The starting design is an 84-residue minibinder that lays two helices across the sheet of its target, a nuclear transport factor 2 family protein from the Terrabacteria group.

Target sequence: MTKDEIQQRIRAIYQDILIDLKVECIDDYFATDYTQVTDHDKVDLAGFKAHLSKLKEVVEKLTVESFKDELVDERQRSVFLRYDVKVLKKDGSEGVVEVYAIFKFNEEGKLVSCRELTQESNRDVQGLGSIS

Starting binder sequence: SSRFKKWIKLVSKVAEIFSEPQAKTPEELEEQQKKLNEVVELYKETLKLYAKKSYDISIGEVEIEDPEKKKAYDEDVKEAEEAN

Predicted starting complex, target first:
């Protein structure tokens, strides 16, 4: 993957998966052996699908205005992102989650791993992490 | 310049993390997340050096939308290349 392909792909994933919560699109973007580590918790693809489905039940809206920082390495097919996720829950509570994430793509251009750390602005949104 | 050297150090540490295999044990997971946290703290310190608002900086090919920051980055790259 080129730098531009990585950047375009990660933005498409964020729009379809994080923002629009299209669980049916996960297999188009994520490898079957995908793993994600968020803070201290590791999940596989099935666990990620279950988590995203739970987010759909709790969250009214997630917003990411921009990737504040983005470091791409074409040879490692990897990207580092820093961004804020604004969370509006269905119960009306709100918060901001700051996310630092590393994504790796496989040779087929699908996500094979994510490693991230999250920092919440209030406790109402703790553990909601952007892609976890 | 010293700010560019700090940037190169940050980029090198991120590249180390990019090359790490997926954690197989809880101990490996904690070690990897500790390293990521160290990078996060360095990132917070370093990004203030290049940008008032840091957007879309990429390893290897840098896209900087702010013209003032773009000029500063290009000057630092040129200086580093001439020193080598």
């Amino acid at each position: 993957m080129t730098k531009d392909e990585i950047q375009q792909r990660i933005r498409a994933i964020y729009q379809d998966i994080l923002i629009d919560l299209k669980v049916e699109c996960i297999d188009d973007y994520f490898a079957t052996d995908y793993t994600q580590v968020t803070d201290h918790d590791k999940v596989d693809l099935a666990g990620f699908k279950a988590h995203l489905s739970k987010l759909k039940e709790v969250v009214e809206k997630l917003t990411v205005e921009s990737f504040k920082d983005e470091l791409v390495d074409e040879r490692q097919r990897s990207v580092f992102l820093r961004y804020d996720v604004k969370v509006l829950k269905k119960d009306g509570s709100e918060g901001v989650v700051e996310v630092y994430a590393i994504f790796k793509f496989n040779e087929e251009g699908k996500l094979v791993s994510c490693r991230e750390l999250t920092q919440e602005s209030n406790r109402d949104v703790q553990g909601l992490g952007s892609i976890s | 310049s010293s700010r560019f050297k700090k940037w190169i150090k940050l980029v090198s540490k991120v590249a180390e993390i990019f090359s790490e295999p997926q954690a197989k044990t809880p101990e490996e997971l904690e070690e990897q997340q500790k390293k990521l946290n160290e990078v996060v703290e360095l990132y917070k310190e370093t990004l203030k050096l290049y940008a008032k608002k840091s957007y879309d900086i990429s390893i290897g090919e840098v896209e900087i939308e702010d013209p003032e920051k773009k000029k500063a980055y290009d000057e630092d790259v040129k200086e580093a290349e001439e020193a080598n």

Phe18, on the binder's first helix, nestles among target residues including Val79, Phe80 and Ile102. The second helix runs from target Val37 and His40, past Leu117 and Tyr100, to Asp69 and Leu71. All structures and outcomes here come from computation, not from measurement. Each mutant is made from, and compared with, the current lead, meaning the best binder so far.

Problem. Binder Tyr43 rests against target Asp69, Leu71 and Phe80, while Ser58 only grazes target Glu70 and Val72. Would p.Tyr43Asn/p.Ser58Tyr be preferred over the starting design for engaging the target?

Solution. No, the starting design is predicted to bind better. The mutant cannot be placed reliably. Asparagine probably covers less surface than the aromatic ring did, though either edit could be responsible.

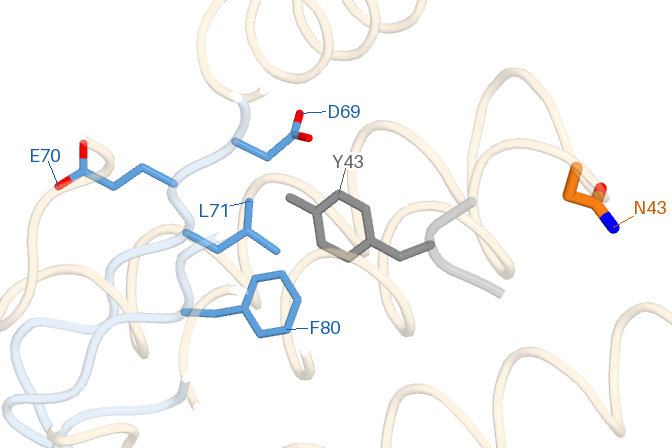
Binder p.Tyr43Asn near target Asp69, Leu71 and Phe80, with the old side chain gray, the new one orange and target residues blue. In every panel, a dashed line is a polar contact in that particular model; the text follows the consensus of the predictions, so the two can differ.

Problem. Binder Ile57, in a loop, leans on target Leu71. Is p.Ile57Lys harmful or helpful to the complex?

Solution. Neither; it is predicted to be roughly neutral and is not kept. Lys57 finds no lasting partner, and target Leu71 trades contact with binder Trp7 for Phe18. The isoleucine side chain seems dispensable in this pose.

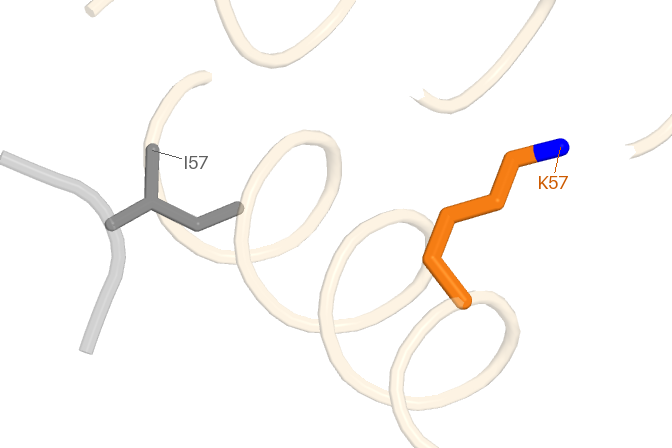
Binder p.Ile57Lys, with no target residue near enough to draw.

Problem. Binder Gln32, on the second helix, lies against target Arg115 and shares a backbone hydrogen bond with it. Binder Asp56, in the first strand, skims target Glu70. Any binding penalty from p.Gln32Lys/p.Asp56Glu?

Solution. Yes, a predicted penalty, and the pose becomes uncertain. Lysine beside arginine may bring charge repulsion, but its effect is not separated from that of Glu56.

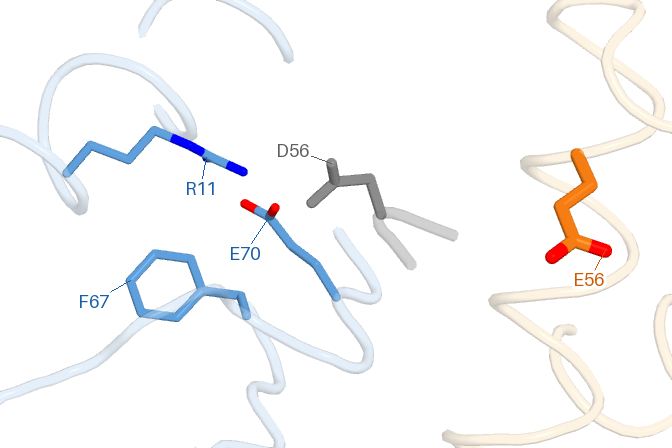
Binder p.Asp56Glu with target Arg11, Phe67 and Glu70.

Problem. Binder Ser19 ends the first helix and just brushes target Gln76. Plainly put, does p.Ser19Gly help or harm binding?

Solution. It harms predicted binding, leaving no dependable pose. So faint a contact hardly explains this; glycine's flexibility may loosen the helix next to binder Phe18.

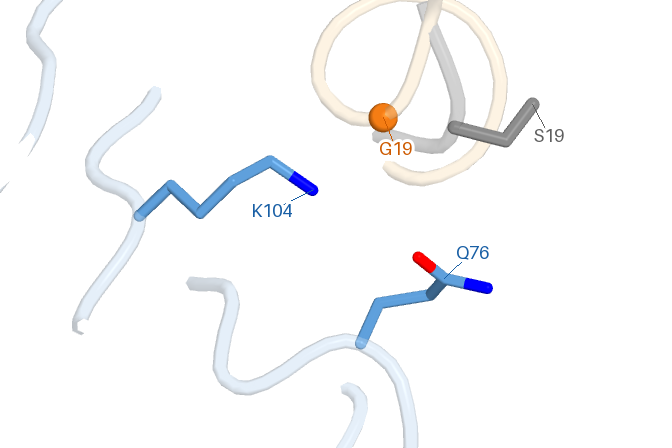
Binder p.Ser19Gly beside target Gln76 and Lys104.

Problem. Binder Leu47, in the loop after the second helix, touches target Asp69. Would p.Leu47Met be preferred over the current lead?

Solution. No; neither is predicted to bind better, so the lead stands. Met47 makes no consistent contact, suggesting that a hydrocarbon touch on this acidic residue is worth little.

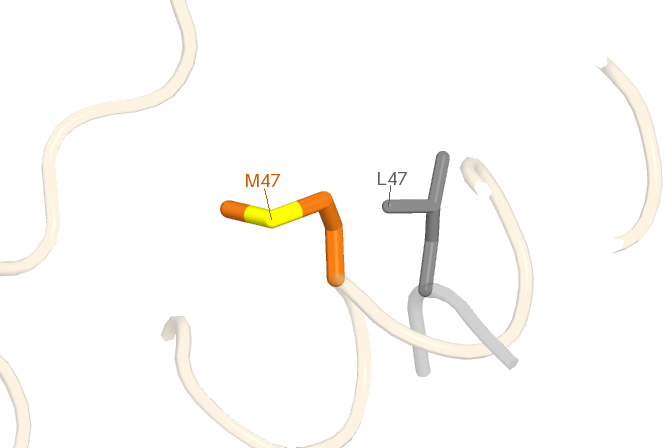
Binder p.Leu47Met, with no target residue within drawing range.

Problem. Binder Phe18 contacts target Asp73, Gln76, Ser78, Val79, Phe80 and Ile102, with a backbone hydrogen bond to Lys104. Is p.Phe18Arg harmful or helpful?

Solution. Harmful, by prediction, and no clear binding arrangement emerges. The likely cost is putting a charged group, which prefers water, into a largely hydrophobic patch.

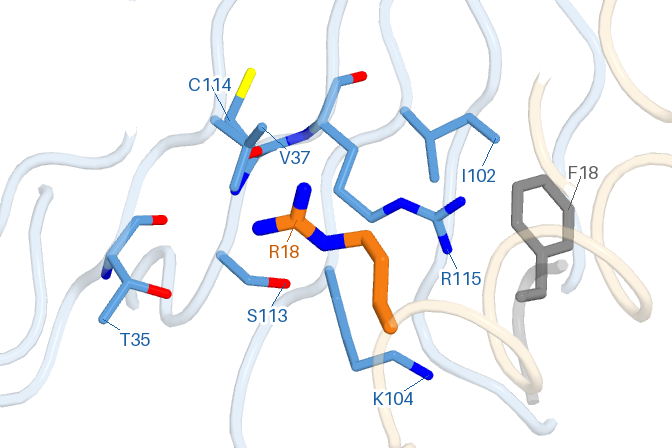
Binder p.Phe18Arg with target residues including Ile102, Lys104 and Arg115.

Problem. Binder Leu36, midway along the second helix, sits against target Ile102, Glu116 and Leu117, while Asp56 hardly reaches target Glu70. Any binding penalty from p.Leu36Met/p.Asp56Glu?

Solution. Yes, a penalty is computed, and the mutant's placement is doubtful. Flexible methionine may fit less snugly than branched leucine, although Glu56, also present in an earlier losing pair, could be to blame.

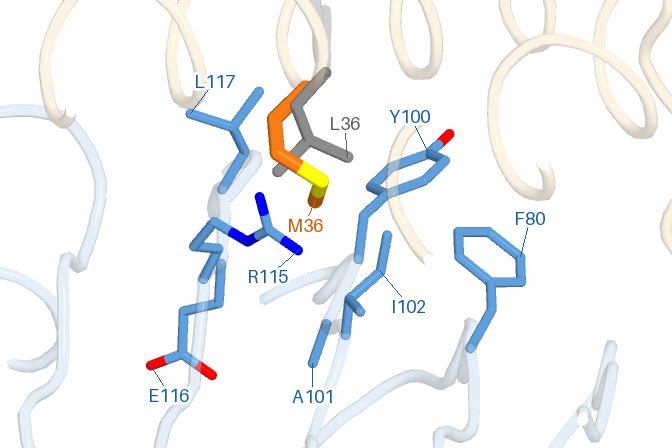
Binder p.Leu36Met among target Phe80, Tyr100, Ile102 and Leu117.

Problem. Binder Gln32 lies alongside target Arg115. Does p.Gln32Met, on its own, help or harm binding?

Solution. It harms modelled binding, and no trustworthy pose results. Methionine is similar in size but lacks the amide, so a polar side chain may suit the arginine's surroundings better.

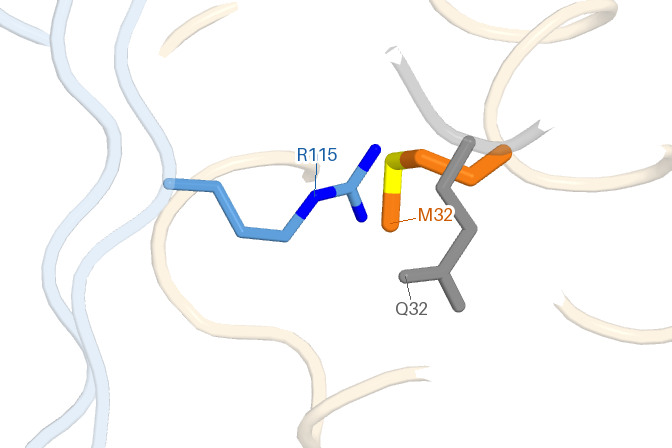
Binder p.Gln32Met next to target Arg115.

Problem. Binder Leu36 meets target Ile102, Glu116 and Leu117, and Tyr43 covers target Asp69, Leu71 and Phe80. Would p.Leu36Ser/p.Tyr43Glu be preferred for engaging the target?

Solution. No, the current lead is expected to bind better. The mutant has no settled position. Together the edits presumably strip hydrophobic surface from the helix and bring a negative charge toward target Asp69.

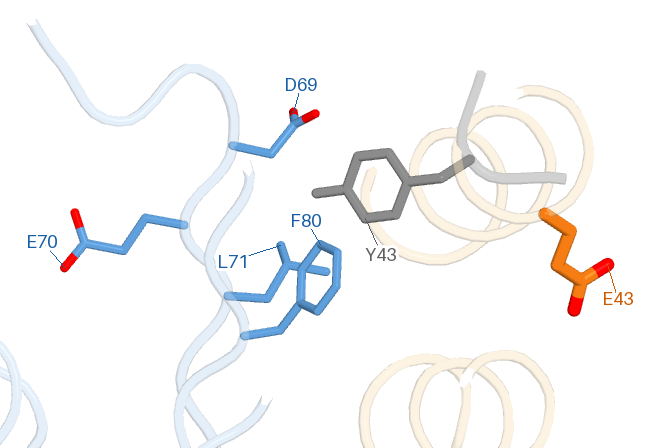
Binder p.Tyr43Glu with target Asp69, Glu70, Leu71 and Phe80.

Problem. Binder Ile59 sits in a loop without any persistent target contact. Is p.Ile59Thr harmful or helpful to the complex?

Solution. Helpful in the prediction, and this mutant becomes the current lead. Thr59 has no regular partner either, but binder Tyr43 gains a hydrogen bond to target Arg82, and binder Tyr55 pairs its backbone with target Val72. Binder Asp56 also approaches the like-charged target Glu74. The benefit seems indirect: a more polar loop may let the neighboring strand settle against the target's sheet.

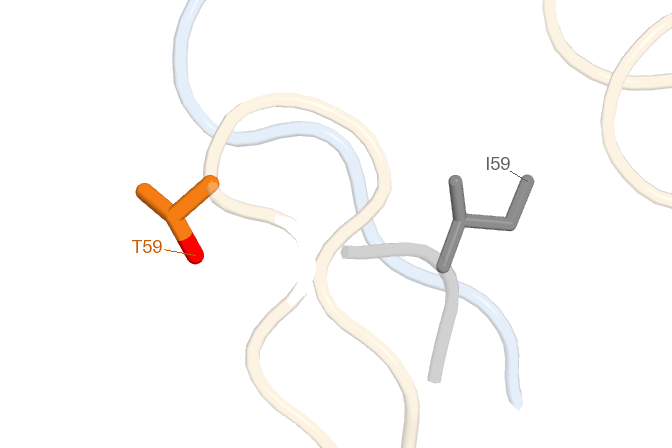
Binder p.Ile59Thr, with no target residue close enough to show.

Problem. Binder Gln22, between the helices, touches and hydrogen-bonds to target Thr35. Binder Lys48, in the loop after the second helix, has no stable partner. Any binding penalty from p.Gln22Glu/p.Lys48Asp?

Solution. None; it is a large predicted bonus, and both edits are carried forward. Asp48 forms a salt bridge with target Arg82, while binder Lys53 gains one with target Asp69 and pairs its backbone with target Lys68. Glu22 lets go of the target, and binder Ala23, Tyr43 and Lys44 lose hydrogen bonds to target Lys42, Arg82 and Gln119, respectively. Better charge matching and longer strand pairing plausibly outweigh those losses, though neither edit is tested alone.

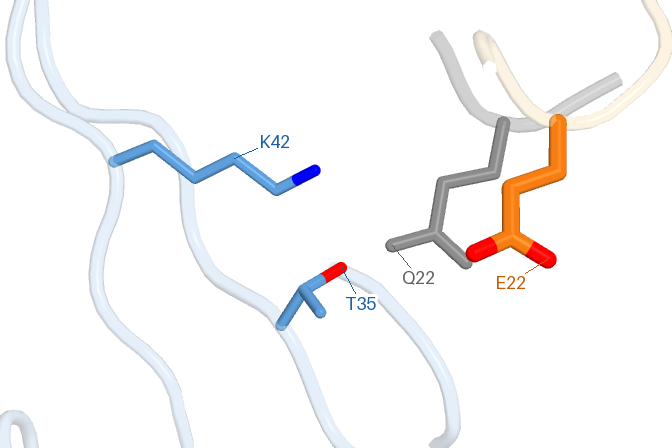
Binder p.Gln22Glu with target Thr35 and Lys42.

Problem. Binder Phe18 now touches target Leu71 as well as its original patch around Phe80. Binder Gln33, on the second helix, contacts target Val37 and hydrogen-bonds to the backbones of Asp39 and Glu116. Does p.Phe18Leu/p.Gln33Arg help or harm binding?

Solution. It helps predicted binding, and both edits join the current lead. Leu18 retains target Ser78, Val79, Phe80, Ile102 and the bond to Lys104, while Arg33 lies against target His40 and Leu117. Binder Glu20 gains a backbone hydrogen bond to target Lys104; binder Leu29 and Glu30 release target Val37 and His40. Leucine apparently covers the hydrophobic heart of the patch, and arginine may add useful reach, but the credit cannot be divided.

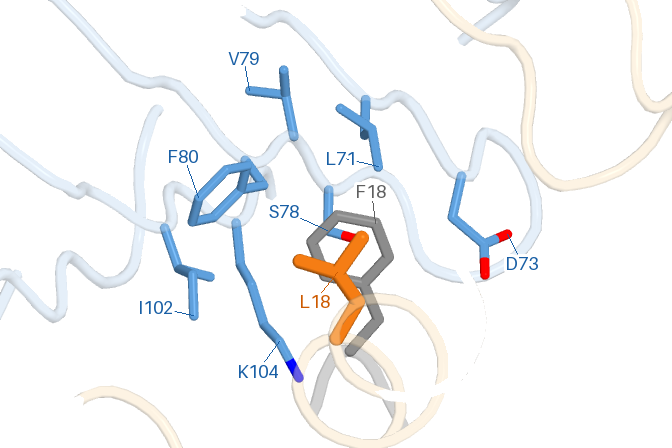
Binder p.Phe18Leu among target Ser78, Val79, Phe80 and Ile102.

Problem. Binder Gln32 adjoins target Arg115, and Arg33 spans target His40 and Leu117. Would p.Gln32Tyr/p.Arg33Tyr be preferred over the current lead?

Solution. No, the lead is predicted to bind far better. The tyrosines keep those partners, Tyr33 adds target Asp39, and binder Glu22 gains a salt bridge to target Arg115. However, binder Leu36, Val40 and Lys52 lose touch with target Ile102, Gln119 and Ser66, respectively. Adjacent bulky rings may prop the helix away from the sheet.

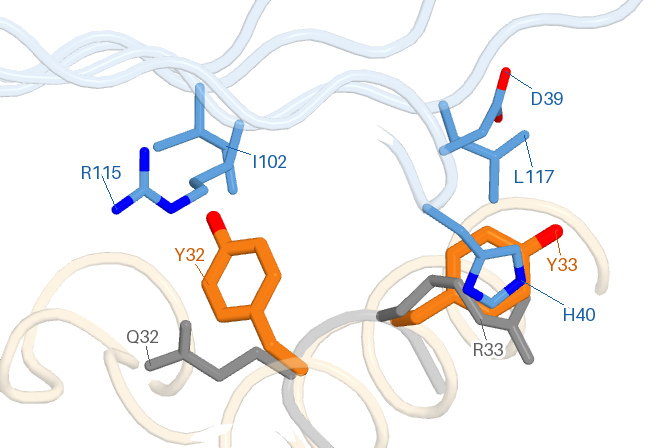
Binder p.Gln32Tyr/p.Arg33Tyr with target Asp39, His40, Ile102, Arg115 and Leu117.

Problem. Binder Ile57 now pairs its backbone with target Val72 and rests against Val72 and Asp73. Is p.Ile57Asp harmful or helpful?

Solution. Very harmful, according to the prediction, with no credible pose. Lysine was tolerated here before this pairing formed, so the position may have grown more demanding, or aspartate may be repelled by target Asp73 and Glu74.

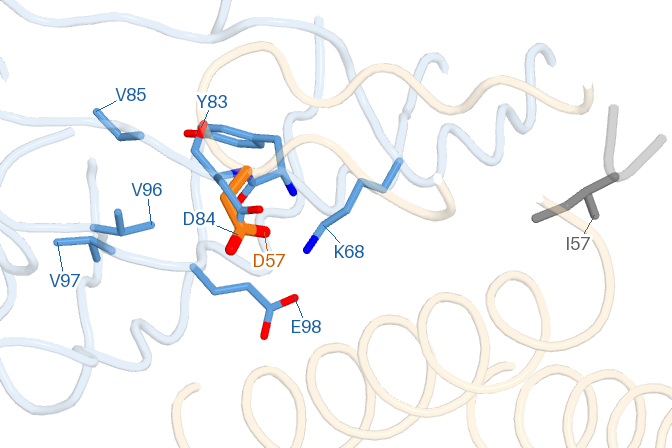
Binder p.Ile57Asp, overlaid on the earlier pose, with target residues including Lys68, Tyr83, Asp84 and Glu98.

Problem. Binder Glu20, just past the first helix, has a salt bridge with target Arg115 and a backbone hydrogen bond to Lys104. Any binding penalty from p.Glu20Gly?

Solution. Yes, a penalty is predicted. The backbone bond survives, but the salt bridge goes. Binder Arg33 and Leu36 pick up target Arg115 while losing Leu117 and Ile102, respectively. The charge pair probably helps keep this region aligned.

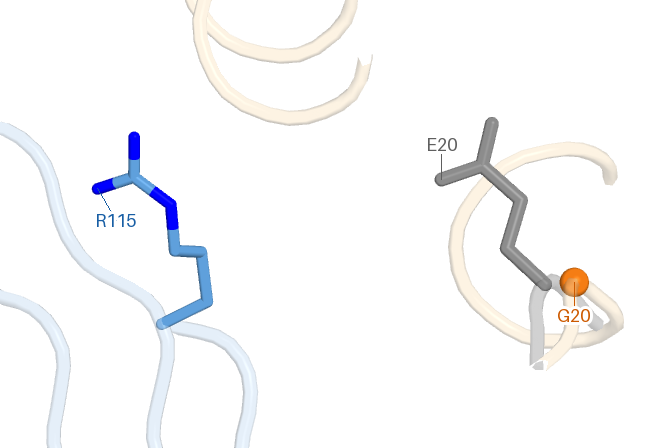
Binder p.Glu20Gly beside target Arg115.

Problem. Binder Leu36 still meets target Ile102, Glu116 and Leu117, while Asp56 now touches target Lys3, close to Glu74. Does p.Leu36Trp/p.Asp56Tyr help or harm binding?

Solution. It greatly harms computed binding, and the mutant cannot be positioned with confidence. Tryptophan may be too large for leucine's space, though tyrosine could also disturb the strand.

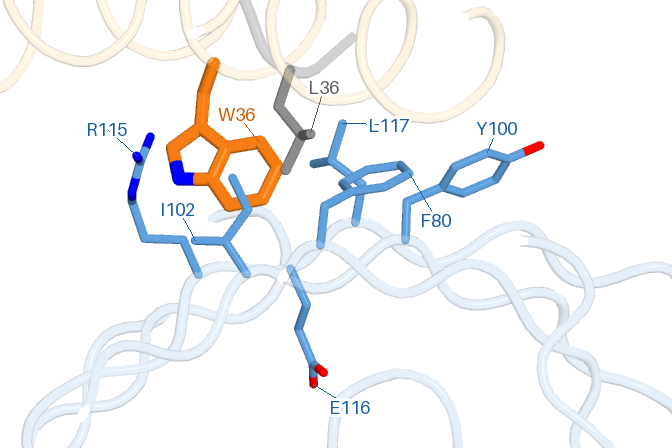
Binder p.Leu36Trp among target Phe80, Ile102, Glu116 and Leu117.

Problem. Binder Tyr43 now hydrogen-bonds to target Asp69 and also contacts Phe80, Arg82 and Tyr100. Binder Asp56 remains by target Lys3 and Glu74. Would p.Tyr43Phe/p.Asp56Glu be preferred for engaging the target?

Solution. No, the current lead is expected to bind far better, and the mutant's pose is unresolved. Both edits look conservative, but phenylalanine lacks the hydroxyl that probably bonds to target Asp69, and glutamate may reach nearer target Glu74. Either could matter.

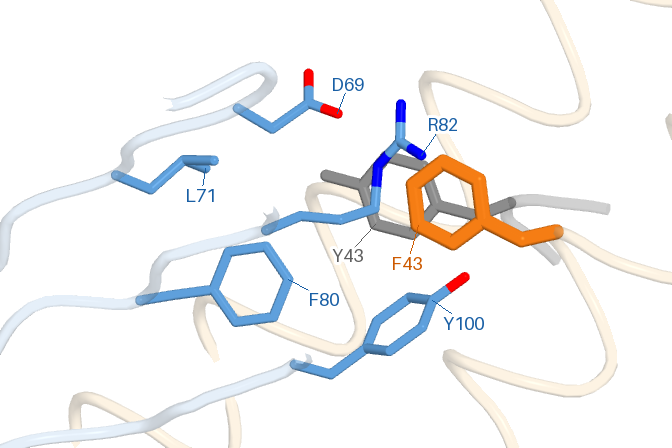
Binder p.Tyr43Phe with target Asp69, Phe80, Arg82 and Tyr100.

The best design in the series carries p.Phe18Leu/p.Gln22Glu/p.Gln33Arg/p.Lys48Asp/p.Ile59Thr. It is predicted to bind far better than the start, and its interface is modelled with confidence.

Final binder sequence: SSRFKKWIKLVSKVAEILSEPEAKTPEELEEQRKKLNEVVELYKETLDLYAKKSYDISTGEVEIEDPEKKKAYDEDVKEAEEAN

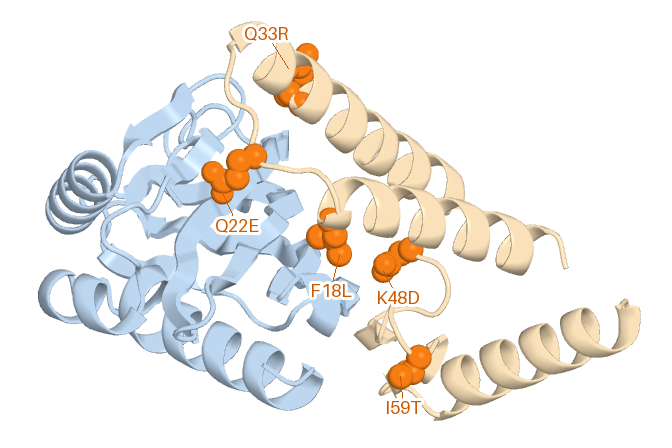
The whole final complex, with the target pale blue, the binder pale orange and side chains that differ from the start as orange spheres.

The predictions favor a binder that covers target Leu71, Phe80, Tyr100, Ile102 and Leu117 with well-fitted hydrophobic side chains. Binder Leu18, Leu36 and Tyr43 are central, supported by Trp7, Val14, Ile17, Val39 and Val40, although positions 36 and 43 are tested only in paired edits. Around that core, they favor complementary charges: binder Glu20 with target Arg115, Asp48 with target Arg82, and Lys53 with target Asp69. Glutamine is the preferred residue among those tried at binder position 32, and arginine at 33 does well alongside Leu18. They also favor extending the target's sheet, with the backbones of binder Lys53, Tyr55 and Ile57 paired to target Lys68, Glu70 and Val72, and a polar threonine nearby at binder position 59.

The single edits to avoid, by these predictions, are arginine at 18, glycine at 19 or 20, methionine at 32 and aspartate at 57. Paired edits also argue, less specifically, against tyrosines at both 32 and 33 and against replacing binder Leu36, Tyr43 or Asp56.